The target is holo-[acyl-carrier-protein] synthase from Hydrogenovibrio crunogenus.

Target sequence: MIVGIGTDLVEIARIAALMTKRNEVFAKRILAQQELERFKQHGQPEKFLAKRWAAKEAISKALGTGFTQGVCFTDMIIGHTDQGQPLIELTGKTAEIAQQLGIENWSISISDEAHYAVAFVIAESRS

Starting nanobody, numbered sequentially along its chain: QVQLVESGGGLVQAGGTLKLSCAASGSTSSIFAMAWYRQAPGKQRELVASIGFGGSTYYADSVKGRFTISKDNAENTLYLRMNSLKPEDTAVYYCKAEAQSGYSTRSYWGQGTQVTVSS

Predicted complex (target, then binder):
Amino acid sequence: MIVGIGTDLVEIARIAALMTKRNEVFAKRILAQQELERFKQHGQPEKFLAKRWAAKEAISKALGTGFTQGVCFTDMIIGHTDQGQPLIELTGKTAEIAQQLGIENWSISISDEAHYAVAFVIAESRS
Amino acid sequence: QVQLVESGGGLVQAGGTLKLSCAASGSTSSIFAMAWYRQAPGKQRELVASIGFGGSTYYADSVKGRFTISKDNAENTLYLRMNSLKPEDTAVYYCKAEAQSGYSTRSYWGQGTQVTVSS
Repeated sequence: MIVGIGTDLVEIARIAALMTKRNEVFAKRILAQQELERFKQHGQPEKFLAKRWAAKEAISKALGTGFTQGVCFTDMIIGHTDQGQPLIELTGKTAEIAQQLGIENWSISISDEAHYAVAFVIAESRS
Repeated sequence: QVQLVESGGGLVQAGGTLKLSCAASGSTSSIFAMAWYRQAPGKQRELVASIGFGGSTYYADSVKGRFTISKDNAENTLYLRMNSLKPEDTAVYYCKAEAQSGYSTRSYWGQGTQVTVSS
């Protein structure tokens, strides 16, 4: 059963503008600790952040909470399979809220173009 | 499919130590994250500790410095070493695994093991 669906569209130029003042400060507000090393090594950091922002916004919408009740960006880790497919790992209060909602399955798709990143997230329970 | 079986619970005096185990079987190569949750009577289930991508760990504030999560990949077994146990640690402890399932993530749960800490 679908518990929630989330989508988010992010303009990469807006992320780039937010990064120009204090790149590490802004990145640390969006990225989990586990994601920071990949961010530092990424050749296109504004695209990296835009995709993570879109994904994490979409997760919050699928939860139905937005960034309330202790749901936060840094509890969310976007990992990848060996084939490069994104995977969602939740920690902290965000993980507890997902468990309390009965969510047992996450599906995510992320795409980007020259100017935008988009994410779709589906949260599912077992019937 | 993944099956999880917890063990190592029991009765222990405050200040004592226990080591919980969670044996995973089935499609274990698809597991990318594992965690311990606990549920005390009359309370909601809470995250205790997790181990995920790259071996990164998370601990709830209430257990930091006392509990250690680890995983034996060769035996597909998750551990929780619990030191300096307190009566408020009394709960059923559940093992959780998150596994890749096609293009999605699926969660699997064990049946739980009881931990009781007496004063």

All structures and binding outcomes described here are computed rather than measured.

## Phe32Tyr

The first variant carries Phe32Tyr in the binder's CDR1 and ranks far worse than the starting design. Phe32 rests against target Leu87, whereas the tyrosine variant cannot be placed reliably on the target. The only addition is a hydroxyl, which may be costly to bury beside a leucine.

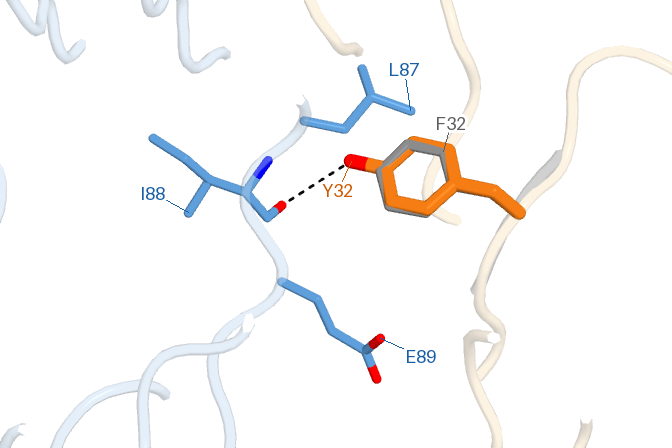
Phe32Tyr beside target Leu87, Ile88 and Glu89, with the old side chain in gray, the new one in orange and target residues in blue. Throughout, dashed lines are the polar contacts of just the one model drawn; the text follows the consensus of the predictions, so the two can differ.

## Ala33Tyr

At the next CDR1 position, Ala33Tyr is computed to be unfavorable. Both side chains lie against target Glu89, so the ring gains no new partner. The space probably suits a methyl group better.

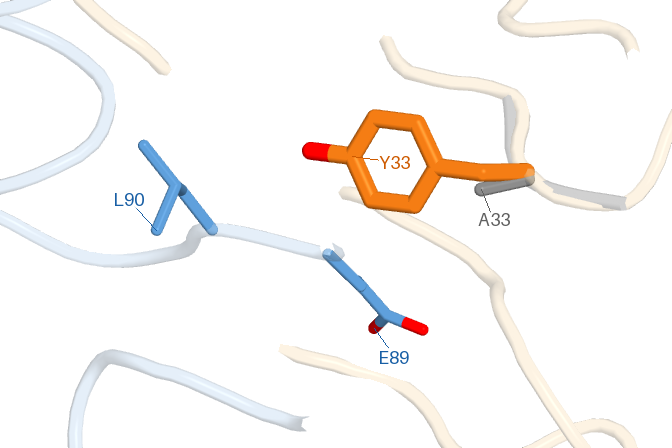
Ala33Tyr with target Glu89 and Leu90.

## Ser107His

With Ser107His in CDR3, computed binding goes down sharply. The serine sits against target Glu104 and hydrogen-bonds to its backbone through both main chain and side chain. Histidine leaves no dependable binding mode, plausibly because its ring cannot replace a small hydroxyl so close to the target's backbone.

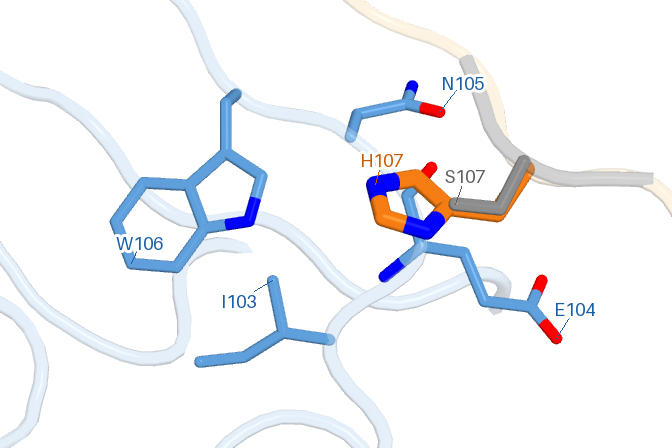
Ser107His laid onto the earlier design's pose, with target Ile103, Glu104, Asn105 and Trp106.

## Thr105Trp

Thr105Trp, also in CDR3, is predicted to destabilize the complex greatly. Thr105 shares a main-chain hydrogen bond with target Trp106, and the variant's placement is uncertain. Threonine favors an extended backbone, so a bulky replacement may disturb this strand-like pairing.

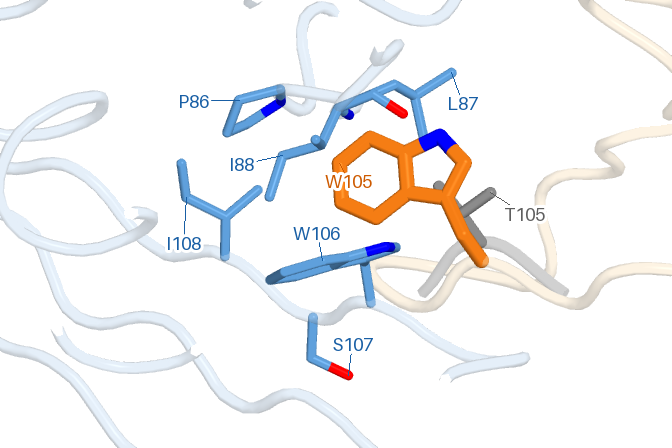
Thr105Trp superimposed on the earlier design's pose, near target Leu87, Ile88, Trp106 and Ile108.

## Gln100Met

The predicted effect of the CDR3 mutation Gln100Met is strongly negative. The binder's glutamine contacts target Thr81, but no convincing complex emerges with methionine. A long side chain without the polar amide may be poorly accommodated here.

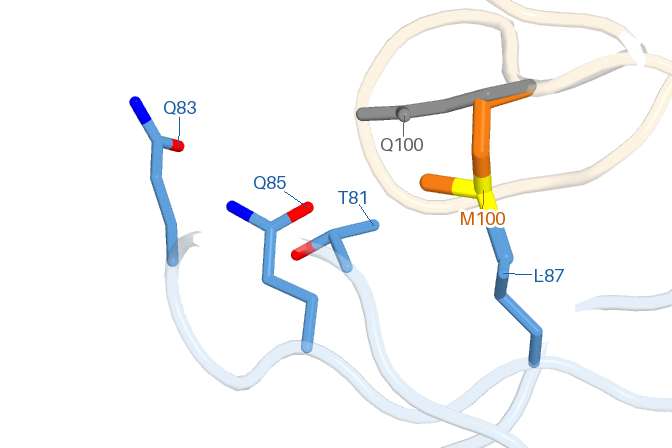
Gln100Met with target Thr81, Gln83, Gln85 and Leu87.

## Thr105Phe

Thr105Phe ranks far below the starting design. The CDR3 backbone bond to target Trp106 again gives way to an ill-defined binding mode. Because phenylalanine and tryptophan behave alike, aromatic bulk or the loss of threonine's branched, hydroxyl-bearing side chain is a likely cause.

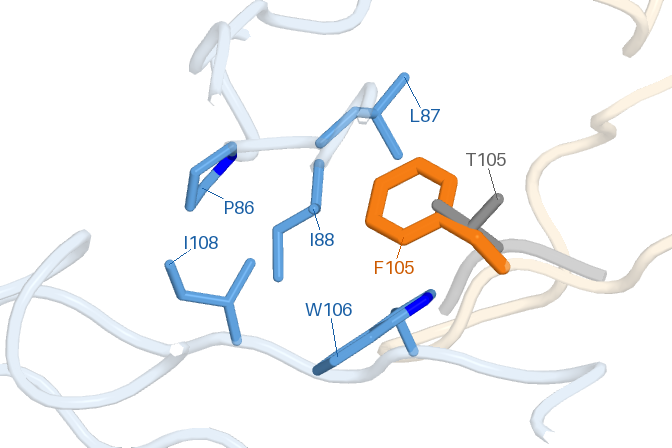
Thr105Phe laid onto the earlier design's pose, near target Pro86, Leu87, Ile88 and Trp106.

## Gln100Ala

Computed binding goes up with Gln100Ala in CDR3. The residue exchanges its contact with target Thr81 for one with Leu87, which binder Phe32 and Phe53 also touch. Alanine may let the loop settle against this hydrophobic patch where the longer glutamine and methionine cannot. This variant becomes the best design so far, and later variants retain Ala100.

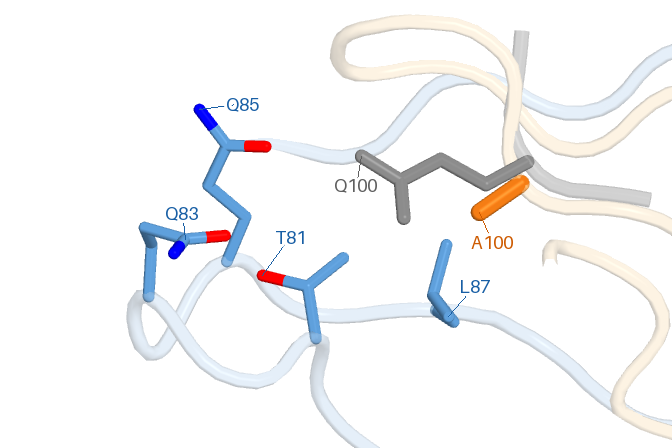
Gln100Ala with target Thr81, Gln83, Gln85 and Leu87.

## Ser50Phe

Ser50Phe in CDR2 is computed to be highly unfavorable relative to the best design so far. Ser50 only grazes target Thr91, yet with phenylalanine the binder has no reliable placement. The serine may matter more to the local structure than its faint contact suggests.

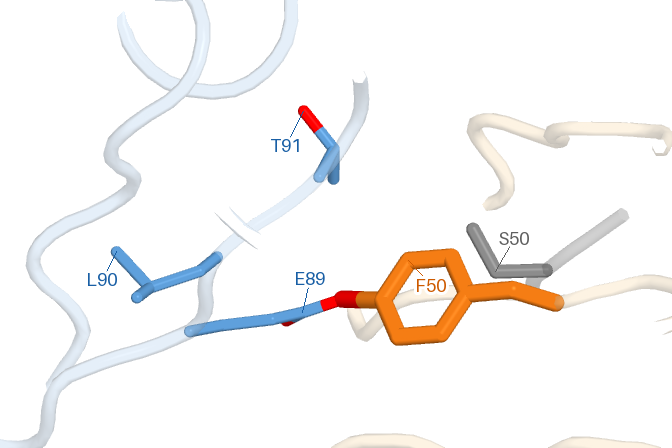
Ser50Phe with target Glu89, Leu90 and Thr91.

## Phe32Ile

The CDR1 mutation Phe32Ile has a large negative predicted effect. In the best design so far, Phe32 lies against target Leu87 and Glu89, while isoleucine keeps no consistent contact. Binder Thr105 gains a hydrogen bond to the backbone of target Ile88, but binder Ser107 loses its side-chain bond to that of Glu104. Together with Phe32Tyr, this suggests that the site needs both the reach and the nonpolar edge of a phenyl ring.

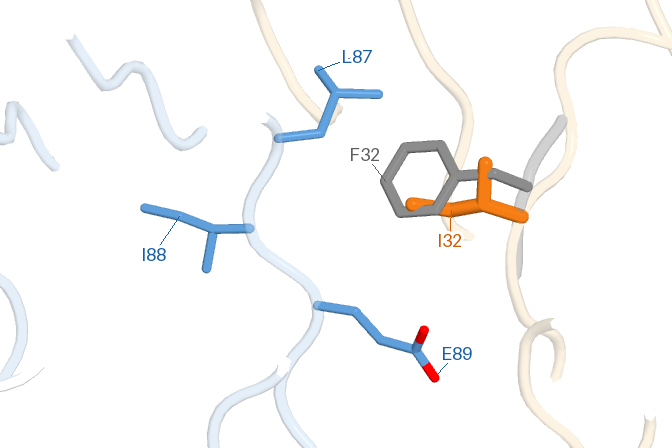
Phe32Ile with target Leu87, Ile88 and Glu89.

## Phe53Arg

Computed binding drops steeply with Phe53Arg in CDR2. Phe53 covers target Gly79, Leu87 and Glu89, and its backbone hydrogen-bonds to Glu89. Arginine loses all of this and merely brushes target Asp82. So tenuous an approach to an opposite charge apparently cannot replace the ring's packing.

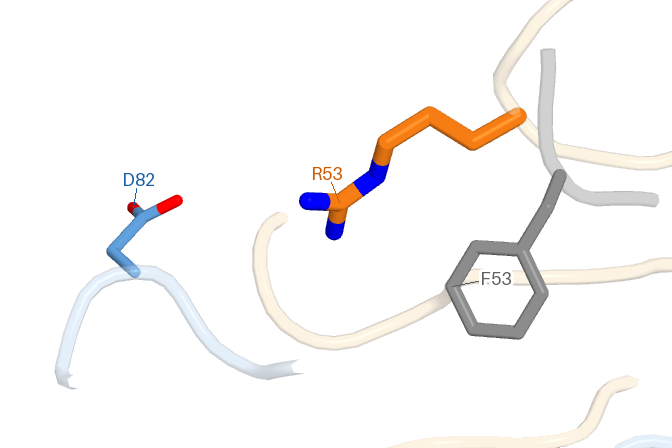
Phe53Arg with target Asp82, the old binder laid onto the new pose.

## Phe53Tyr

The Phe53Tyr variant ranks far worse than the best design so far. Tyrosine keeps the backbone hydrogen bond to target Glu89 but loses the packing against Gly79, Leu87 and Glu89. A contact gained between binder Arg106 and target Asn105 does not make up for it. The hydroxyl probably prevents the ring from seating as phenylalanine does.

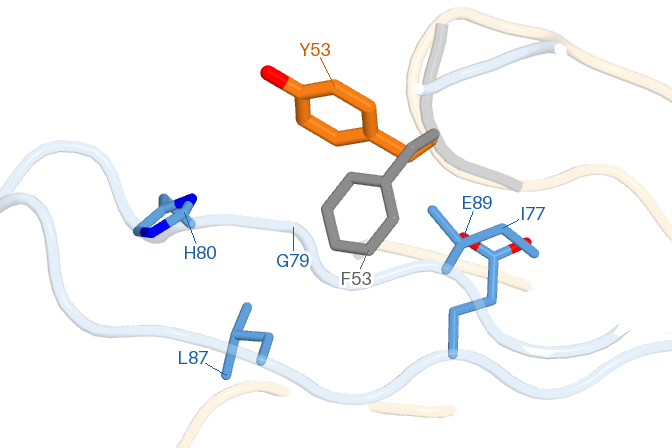
Phe53Tyr with target Ile77, Gly79, His80, Leu87 and Glu89.

## Phe53Lys

Phe53Lys is predicted to destabilize the complex. Lysine holds none of the ring's contacts with target Gly79, Leu87 and Glu89, and binder Leu47 also loses its packing against target Thr91. The penalty is smaller than for arginine or tyrosine, a difference the contacts do not explain, but all three point to a preference for a flat, nonpolar side chain.

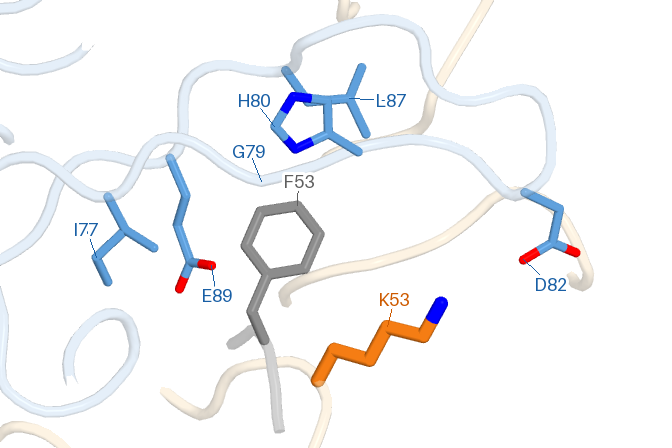
Phe53Lys near target Gly79, Asp82, Leu87 and Glu89.

## Ser50Ala

For Ser50Ala in CDR2, the predicted effect is strongly negative. Only the marginal contact with target Thr91 disappears, which does not account for so large a change. Since both a smaller and a larger nonpolar residue fare badly, the serine hydroxyl may help to organize the binder's own surface.

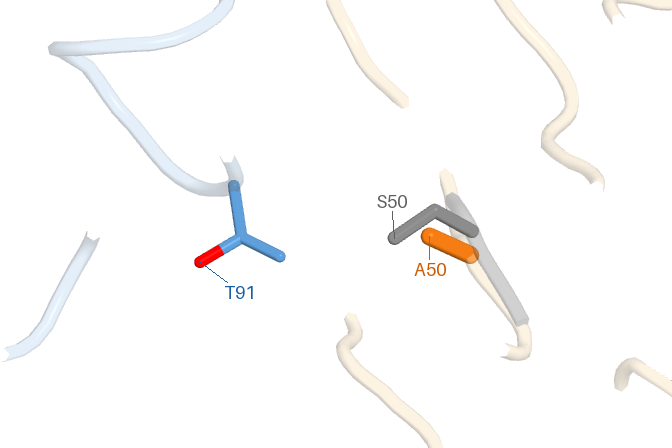
Ser50Ala with target Thr91.

## Ser56Gly

Ser56Gly, further along CDR2, is computed to be favorable. Serine rests against target Gln34, whereas glycine scarcely reaches it, so added contact is not the explanation. Glycine may instead allow the loop a less strained backbone conformation. The mutation joins Gln100Ala in the best design so far.

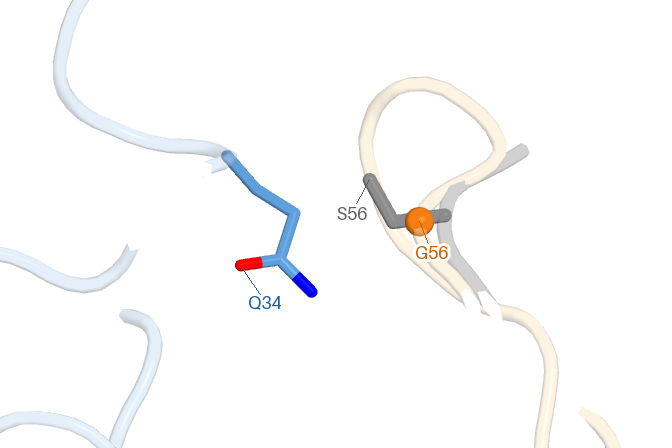
Ser56Gly with target Gln34.

## Glu98Ala

Glu98Ala in CDR3 is predicted to stabilize the complex. The glutamate makes only glancing contact with target Ile88 and Glu89, and alanine makes no lasting contact. Removing a negative charge near Glu89 plausibly relieves repulsion, outweighing a lost hydrogen bond between the backbone of binder Ser107 and target Arg126. This mutation is also carried forward.

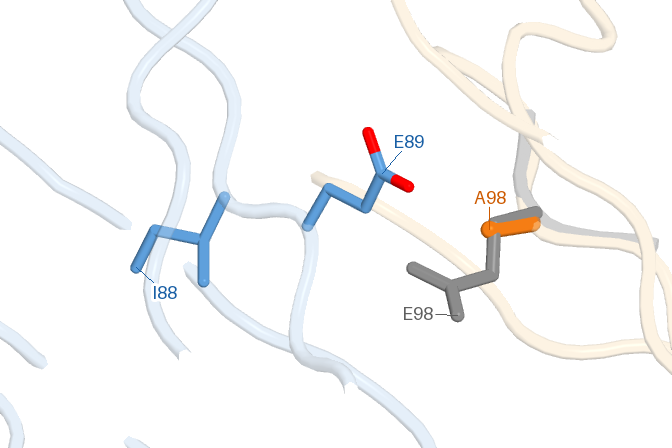
Glu98Ala with target Ile88 and Glu89.

## Ala33Leu

With Ala33Leu in CDR1, computed binding falls far below that of the best design so far. Alanine fits against target Glu89, but the leucine variant has no well-defined position on the target. As with tyrosine here, limited room is the simplest interpretation.

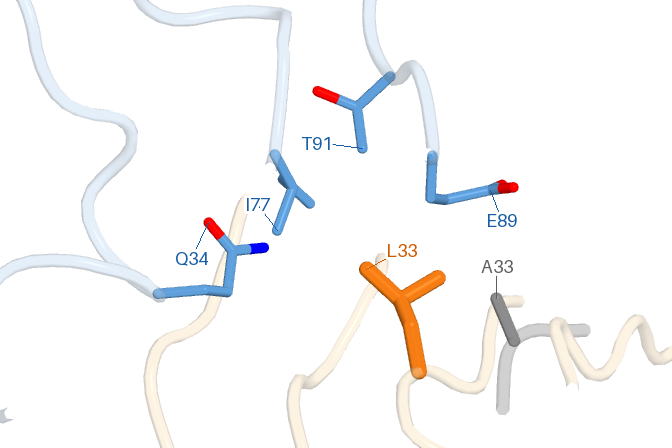
Ala33Leu with target Gln34, Ile77, Glu89 and Thr91.

## The final design and the target's preferences

The best design overall combines Ser56Gly, Glu98Ala and Gln100Ala. It ranks far better than the starting nanobody, and its interface is predicted with confidence.

Final sequence: QVQLVESGGGLVQAGGTLKLSCAASGSTSSIFAMAWYRQAPGKQRELVASIGFGGGTYYADSVKGRFTISKDNAENTLYLRMNSLKPEDTAVYYCKAAAASGYSTRSYWGQGTQVTVSS

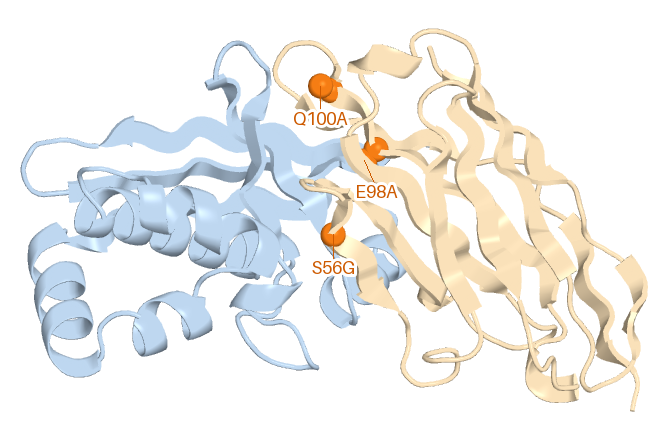
The final complex, with the target in pale blue, the binder in pale orange and the Ser56Gly, Glu98Ala and Gln100Ala sites as orange spheres.

The predictions favor a binder that covers the target strand around Leu87 and Glu89 with closely fitted nonpolar groups. Phenylalanine is preferred at binder positions 32 and 53, and in the final model these rings also reach target Ile88 and Ile77, respectively. Alanine suits positions 33 and 100. In CDR3, Thr105 and Ser107 pair with the backbone of target Trp106 and Glu104, and these small hydroxyl-bearing residues are favored over the rings tried in their place.

The framework supplies much of the remaining interface. Binder Tyr37, Arg45 and Trp109 meet target Gln99, binder Leu47 and Tyr58 cover target Thr91 and Gly92, and binder Gln44 hydrogen-bonds to target Gln100. These positions are untested, as are the like-charge pairs of binder Glu46 with target Glu96 and binder Arg106 with target Arg126.

Every predicted gain comes from a smaller side chain, with glycine at binder position 56 and alanine at 98 and 100, although position 50 is best left as serine. The predictions disfavor added bulk at positions 33, 50, 105 and 107, methionine at 100, tyrosine or isoleucine at 32, and tyrosine or a positive charge at 53.